Side-chain replacements in a minibinder against an Aquisalinus HEAT repeat protein

The starting design was a 66-residue minibinder that laid two helices against a largely helical face of its target, a HEAT repeat domain-containing protein from Aquisalinus.

Starting design: MDEDEEEERKEKIEEIIKELKTILKPLEKEYIENSNNPGNKDVAIRLDKIMKAIAYAIQELEELIR

Target: MLTDGWTKSEAEAILAGDNRTEMAQTLIAVTMSPPDLDWAQEICIRFARHEDDYLRGNAILGFGHIARVLGALDRKRVSPIVTAALSDPSPFVRSHAESACEDLAHFLGWPTRQAS

This is the structural model for those sequences.
């Protein structure tokens, strides 16, 4: 289990393993207390394609958490991923994508309202 | 005497912001514990909505005193 004061190396070791529960907890921890944008964002991008819908959904929600905490994301890389997750076969992932979209809109000014 | 309640109101609002930020910590712990249990996914979704609502409330309170 990841503890307070965790390091990037500790988080990466868990995410490279096979313990789904610890991996999901780690995804949440790194996105709720991201030590830097590029690192946390890369983790969410990687896990957004994971076969396990709990890991995939938590990665998608993690984009919203990063927006809440750091106020920035790479829109070109992240927006297509979150948009695709709105049509994910998993209702867990779809619900998390909707929540992430709300955070992205509130904190980053996404979606593109300029089209209206 | 000056009874300027505006400064007292700002101080109360700042304390509320601090309390809301403090409340988020145990909510984060509950969220993590429920997020990886398939039987608890509705609880986890609700907890994240609560944390989001608190984050939005903090943002509004900060605007109110800024």
């Amino acid at each position: 289990m990841l503890t307070d004061g965790w390091t990037k190396s500790e988080a990466e070791a868990i995410l490279a393993g096979d313990n789904r529960t610890e991996m999901a907890q780690t995804l949440i921890a790194v996105t709720m207390s991201p030590p830097d944008l590029d690192w946390a964002q890369e983790i969410c991008i990687r896990f957004a394609r994971h076969e396990d819908d709990y890991l995939r959904g938590n990665a998608i929600l993690g984009f919203g958490h990063i927006a809440r905490v750091l106020g920035a994301l790479d829109r070109k890389r992240v927006s297509p991923i979150v948009t695709a997750a709105l049509s994910d076969p998993s209702p867990f992932v779809r619900s998390h994508a909707e929540s992430a979209c709300e955070d992205l809109a509130h904190f980053l000014g996404w979606p593109t309202r300029q089209a209206s | 005497m000056d009874e300027d309640e505006e400064e007292e109101r700002k101080e109360k609002i700042e304390e509320i912001i601090k309390e809301l930020k403090t409340i988020l910590k145990p909510l984060e712990k509950e969220y993590i514990e429920n997020s990886n249990n398939p039987g608890n996914k509705d609880v986890a979704i609700r907890l994240d909505k609560i944390m989001k609502a608190i984050a939005y409330a903090i943002q509004e309170l900060e605007e109110l005193i800024r």

From the binder's first helix, E28 rested on target M32, and Y31 on target I28 and H65. Along the second, K41 lay against target F92, D48 and K52 formed salt bridges with target R68 and E102 respectively, and Y56 reached target H106 and F107. All structures and shifts in binding described here came from computation, not experiment.

The first variant combined E to R at position 28, P to A at position 38 and Y to N at position 56, and underperformed the starting design in silico. It could not be placed reliably on the target. Losing the tyrosine, which had hydrogen-bonded to target E102 and D103 and covered H106 and F107, may have mattered, but no replacement was tested alone.

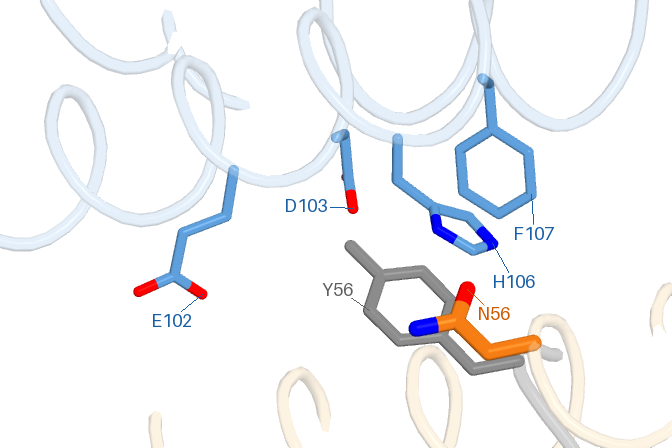
Y to N at position 56 near target E102, D103, H106 and F107, with the old side chain gray, the new one orange and target residues blue. Throughout, dashed lines are the polar contacts of just the one model drawn; the text goes by what most predictions agree on, which may be fewer bonds.

Predicted affinity rose with K to R at position 41 alone. This second-helix residue shifted its contact from target F92 to Y54, where arginine's flat guanidinium group may have suited the aromatic surface better than lysine's amine. The variant became the parent sequence, the best so far and the basis for further replacements.

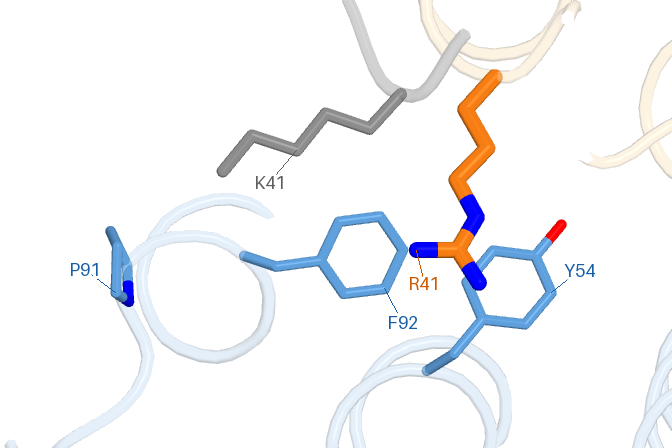
K to R at position 41, beside target Y54, P91 and F92.

S to A at position 35, N to K at position 36 and E to D at position 60 were together favored by the calculation, and all were kept. In the first helix, A35 retained a backbone hydrogen bond to target Y54 and added contact with I28, while K36 stayed against target Q25 without the earlier hydrogen bond. Position 60 still only grazed target H106. Binder P38 also settled against target Y54, so improved local packing was a plausible cause.

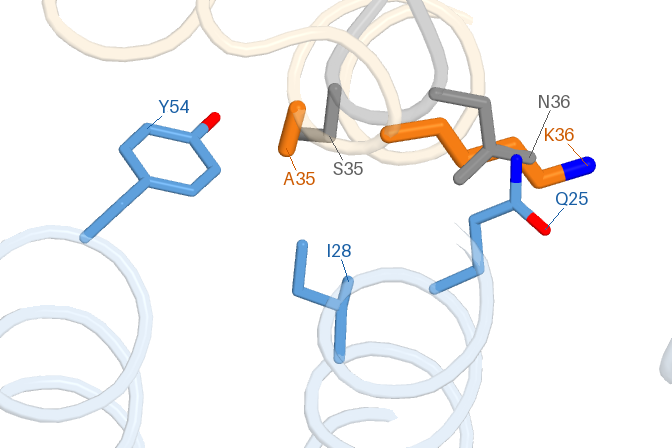
N to K at position 36 and S to A at position 35, with target Q25, I28 and Y54.

With A to F at position 35 and R to M at position 41, predicted affinity fell sharply. The phenylalanine met target Q25, I28 and N58 but lost the backbone bond to Y54, and M41 kept target Y54 but not F92. Binder I32, K36 and P38 also lost contacts, suggesting that the large ring displaced this end of the binder.

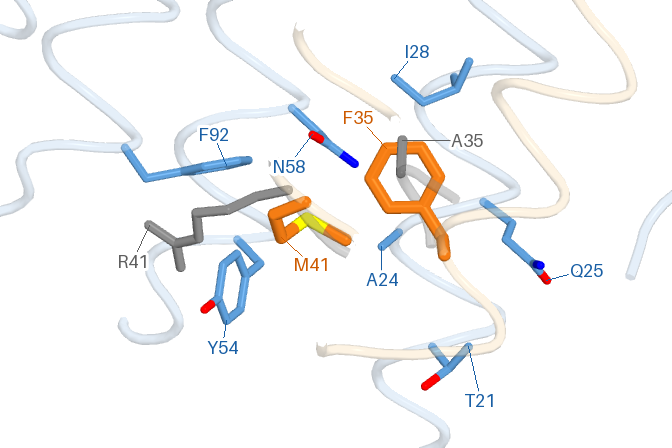
A to F at position 35 and R to M at position 41 near target Q25, I28, Y54, N58 and F92, with the old binder overlaid on the new pose.

P to A at position 26 was inferior by the score. Neither residue made lasting contact with the target from this first-helix site, and the only difference, binder K52 leaning on target S99, did not explain the result.

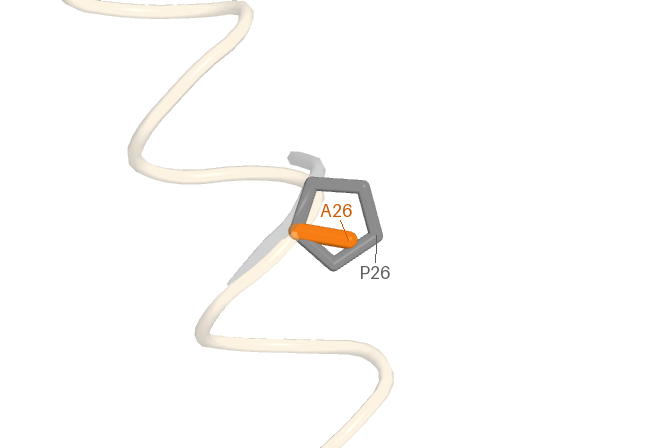
P to A at position 26, with no target residue near enough to draw.

K to R at position 52 left predicted affinity about level, and lysine stayed. The lysine had touched target R68, hydrogen-bonded to S99 and paired with E102, whereas arginine lay on S99 and paired with D103. Target R68 meanwhile switched its salt bridge from binder D48 to E28. These exchanges apparently balanced out.

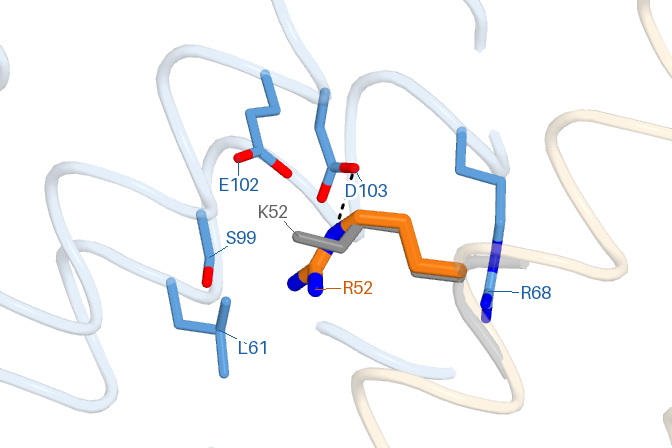
K to R at position 52, among target R68, S99, E102 and D103.

A variant with A to L at position 44 and Y to H at position 56 outperformed the parent sequence in silico and replaced it. Leucine reached target Y54 and F92, where alanine had made no stable contact. Histidine preserved the tyrosine's contacts with target H106 and F107 and its hydrogen bond to D103. Binder Y31 also moved from target H65 to L61, gaining hydrogen bonds to N58 and H96. Covering the aromatic patch with leucine probably helped, although the two replacements were not separated.

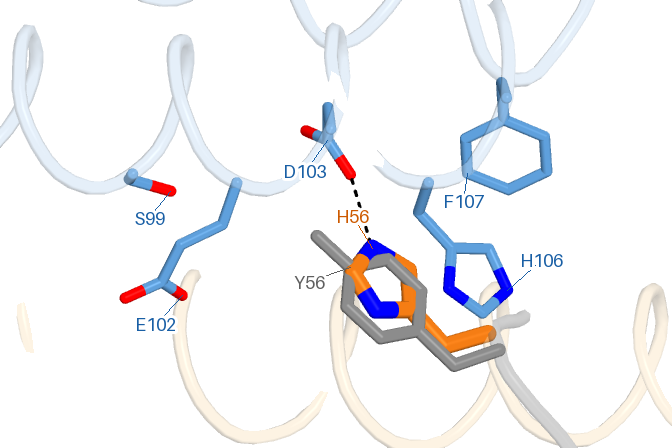
Y to H at position 56, beside target E102, D103, H106 and F107.

The combination of N to S at position 34, D to E at position 48 and D to Q at position 60 was strongly disfavored by the calculation. Position 34 remained at the fringe of target Y54. E48 kept the salt bridge to target R68 and added a hydrogen bond to H65, but brought its negative charge close to target D103. Position 60 lost a hydrogen bond it had by then formed to target H106. Charge repulsion and that loss could both have contributed.

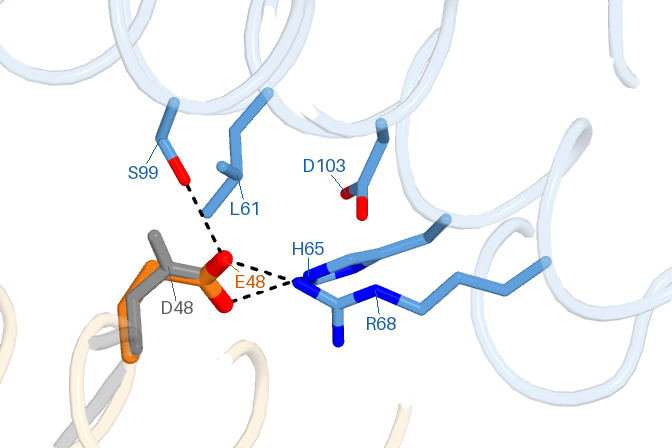
D to E at position 48, with target L61, H65, R68, S99 and D103.

A to V at position 35 with L to F at position 44 underperformed in silico by a wide margin. Valine pressed against target A24, Q25 and I28 and gave up the backbone bond to Y54, while F44 kept the leucine's aromatic partners. Binder Y31 lost its hydrogen bonds to target N58 and H96. As with phenylalanine earlier, crowding at position 35 was plausible, though bulk at 44 may have shared the blame.

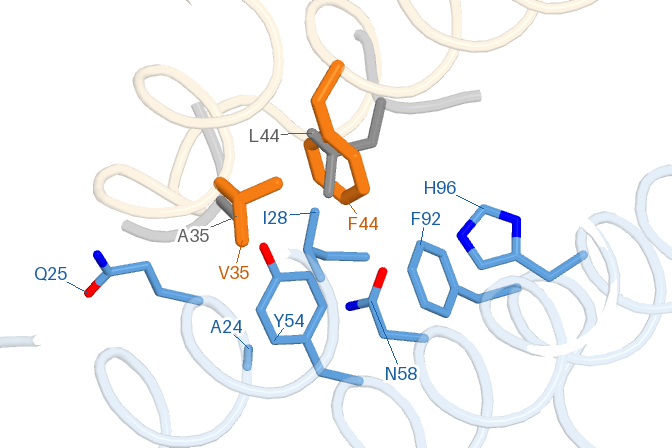
A to V at position 35 and L to F at position 44, near target A24, Q25, I28, Y54 and F92.

Pairing A to S at position 35 with K to L at position 36 made predicted affinity fall. Serine kept the backbone bond to target Y54, while leucine traded the lysine's backbone bond to target T21 for contacts with M1, T21 and Q25. Binder I32 came away from target Q25, I28 and A29, which may have outweighed the new packing.

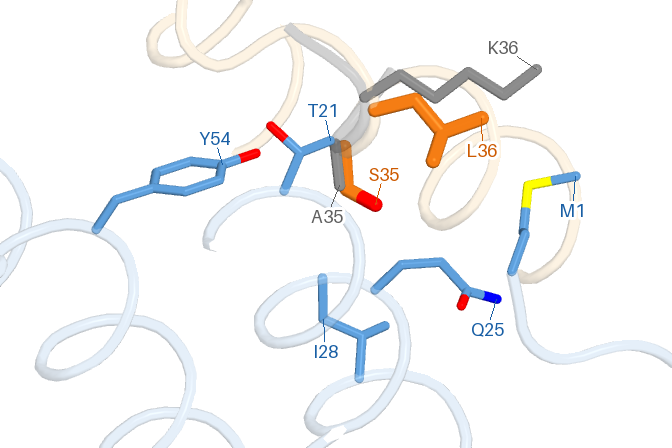
K to L at position 36 and A to S at position 35, with target M1, T21, Q25 and Y54.

P to D at position 38 and Q to F at position 59 together roughly tied with the parent sequence by the score and were not adopted. In the binder's loop, D38 stayed on target Y54 and formed a salt bridge with target R20, but that arginine now lay near the like-charged binder R41. F59 kept the glutamine's contacts with target H106 and F107 without its hydrogen bond. Gains and costs may have cancelled.

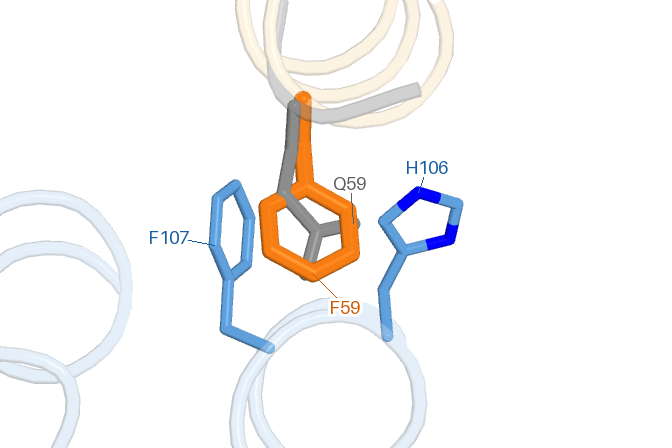
Q to F at position 59, beside target H106 and F107.

P to A at position 26, now with D to N at position 48, made no appreciable difference in silico, and neither was kept. Asparagine turned the salt bridge with target R68 into a hydrogen bond, retained L61 and S99, and added H96. Binder K52 lost its contact with target R68 and its hydrogen bond to S99. Since A26 alone had hurt an earlier parent sequence, the tie suggested that position 48 did not need a charge.

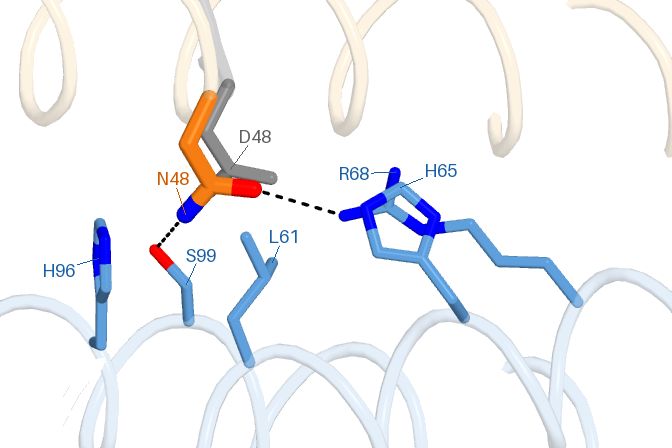
D to N at position 48, among target L61, R68, H96 and S99.

D to A at position 48 with Q to F at position 59 was superior by the score and became the parent sequence. Alanine kept only the contact with target L61, giving up bonds to R68 and S99, and F59 again lay on target H106 and F107. Because F59 had brought no net gain alongside D38, alanine was the likelier contributor, though it was never isolated. An acid here may have cost more in lost hydration and proximity to target D103 than its bonds repaid.

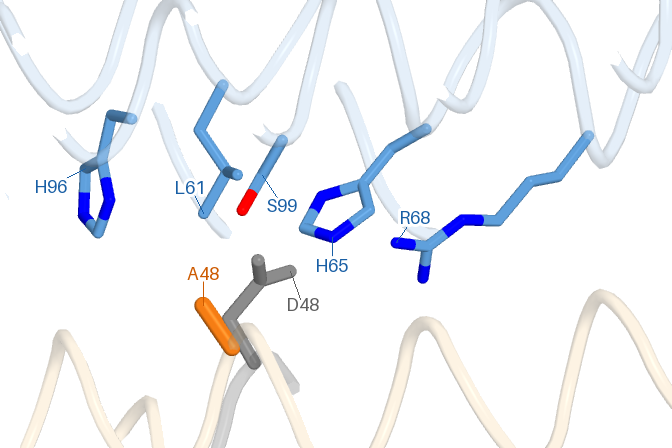
D to A at position 48, with target L61, R68 and S99.

Predicted affinity hardly moved with P to Y at position 38, so proline remained. Tyrosine extended the loop's contact from target Y54 to R20, T21 and D52, hydrogen-bonding to the last, while binder K36 left target M1. The broader contact at this edge brought no evident benefit.

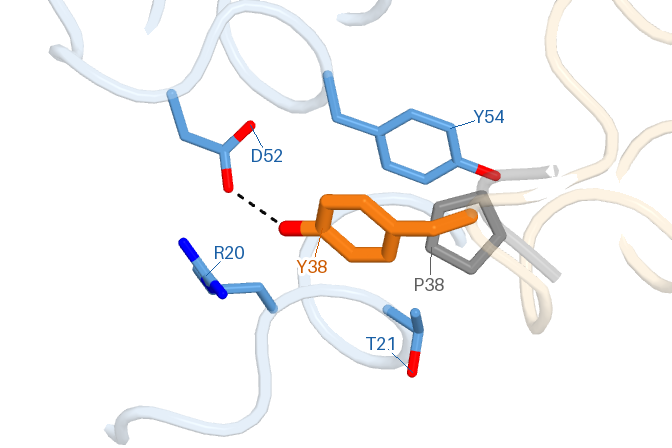
P to Y at position 38, near target R20, T21, D52 and Y54.

I to L at position 32 with N to D at position 37 was neither favored nor disfavored by the calculation and was set aside. Leucine kept the backbone bond to target Q25 and contact with I28, but leaned on Q25 instead of A29 and M32. Loop position 37 only brushed target Y54 in either form.

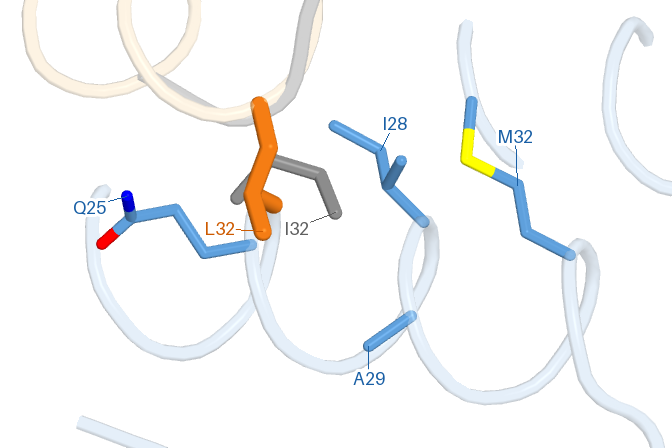
I to L at position 32, beside target Q25, I28, A29 and M32.

I to V at position 32 performed about as well as the parent sequence in silico, without replacing it. The shorter side chain lost contact with target I28, A29 and M32, leaving only the backbone bond to Q25. That packing therefore seemed to contribute little by itself.

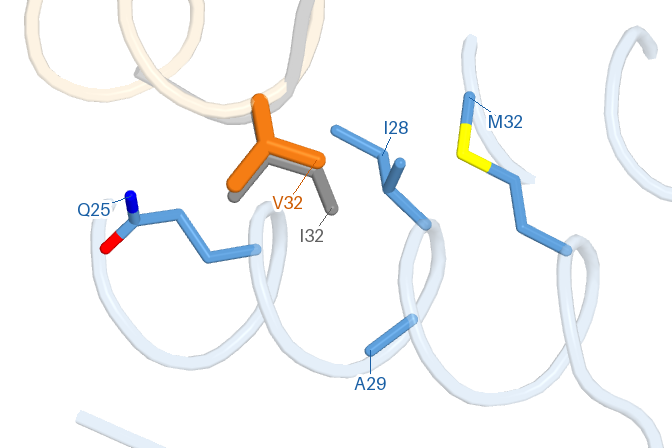
I to V at position 32, with target Q25, I28, A29 and M32.

A variant carrying P to N at position 38, R to M at position 41 and F to W at position 59 was inferior by the score. N38 exchanged contact with target Y54 for a hydrogen bond to R20. M41 still touched target Y54 and F92 but could not keep the salt bridge that arginine now made with D53, and W59 found no new partners. The lost charge pair and loop contact were the most apparent costs.

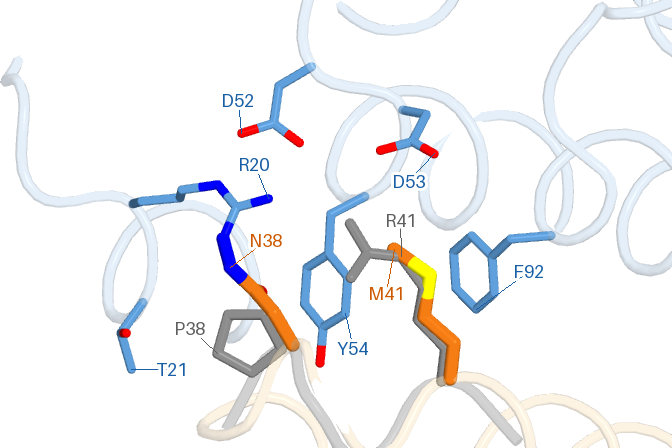
R to M at position 41 and P to N at position 38, near target R20, D53, Y54 and F92.

K to Q at position 29 plus I to L at position 32 left predicted affinity essentially unchanged, and the parent sequence stood. Binder position 29 had no consistent partner before or after. Leucine held target Q25, I28 and A29 but not M32, again suggesting tolerance for similar aliphatic residues.

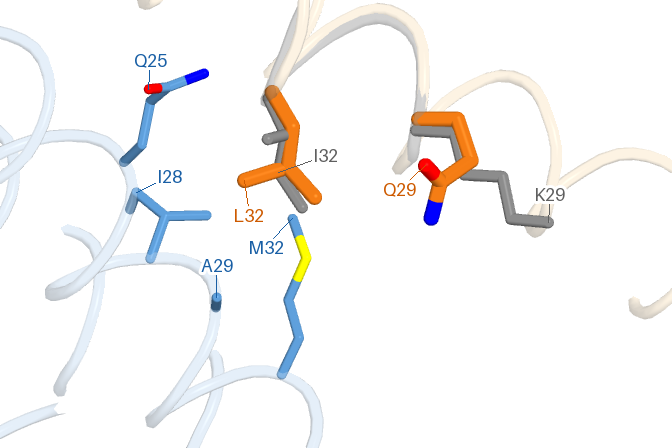
I to L at position 32 and K to Q at position 29, with target Q25, I28, A29 and M32.

L to M at position 44 was about equal by the score and was not retained. Methionine covered target Y54 and F92 as leucine had, consistent with either flexible hydrophobic chain fitting there. Elsewhere, target R68 gained a salt bridge with binder E28 and lost contact with binder A55.

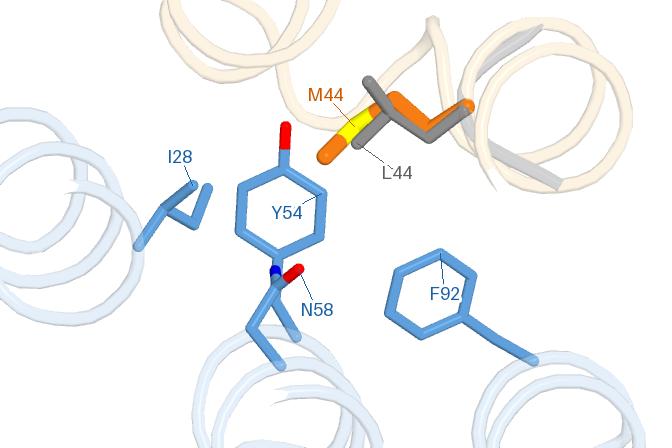
L to M at position 44, beside target Y54 and F92.

The best design overall was the variant that introduced A48 with F59, which also carried A35, K36, R41, L44, H56 and D60. Its predicted affinity was far above that of the starting design, and its interface was modelled with confidence.

Final design: MDEDEEEERKEKIEEIIKELKTILKPLEKEYIENAKNPGNRDVLIRLAKIMKAIAHAIFDLEELIR

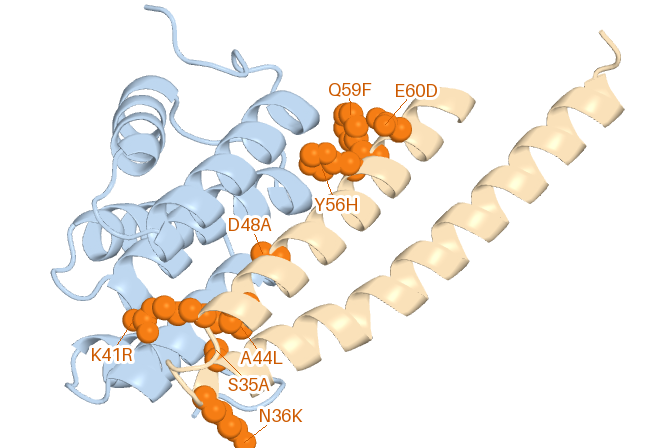
The final complex, with the target pale blue, the binder pale orange and side chains that differ from the start as orange spheres.

Taken together, the predictions favored covering two aromatic patches on the target. At target Y54 and F92, they preferred leucine or methionine at binder position 44 and arginine at 41, which also paired with target D53. At target H106 and F107, the best design placed the rings of H56 and F59, with hydrogen bonds from H56 to target D103 and from D60 to target H106. Between the patches, it used Y31 to bond with target N58 and H96, a positive residue at 52 to meet target E102, and a small uncharged residue at 48 against target L61.

On the first helix, the predictions favored alanine at 35, with its backbone bonded to target Y54, and accepted isoleucine, leucine or valine at 32. They argued against larger side chains at 35, glutamate at 48, methionine at 41 and asparagine at 56, although each was seen only alongside other replacements. Extra contacts from loop position 38 brought no predicted gain.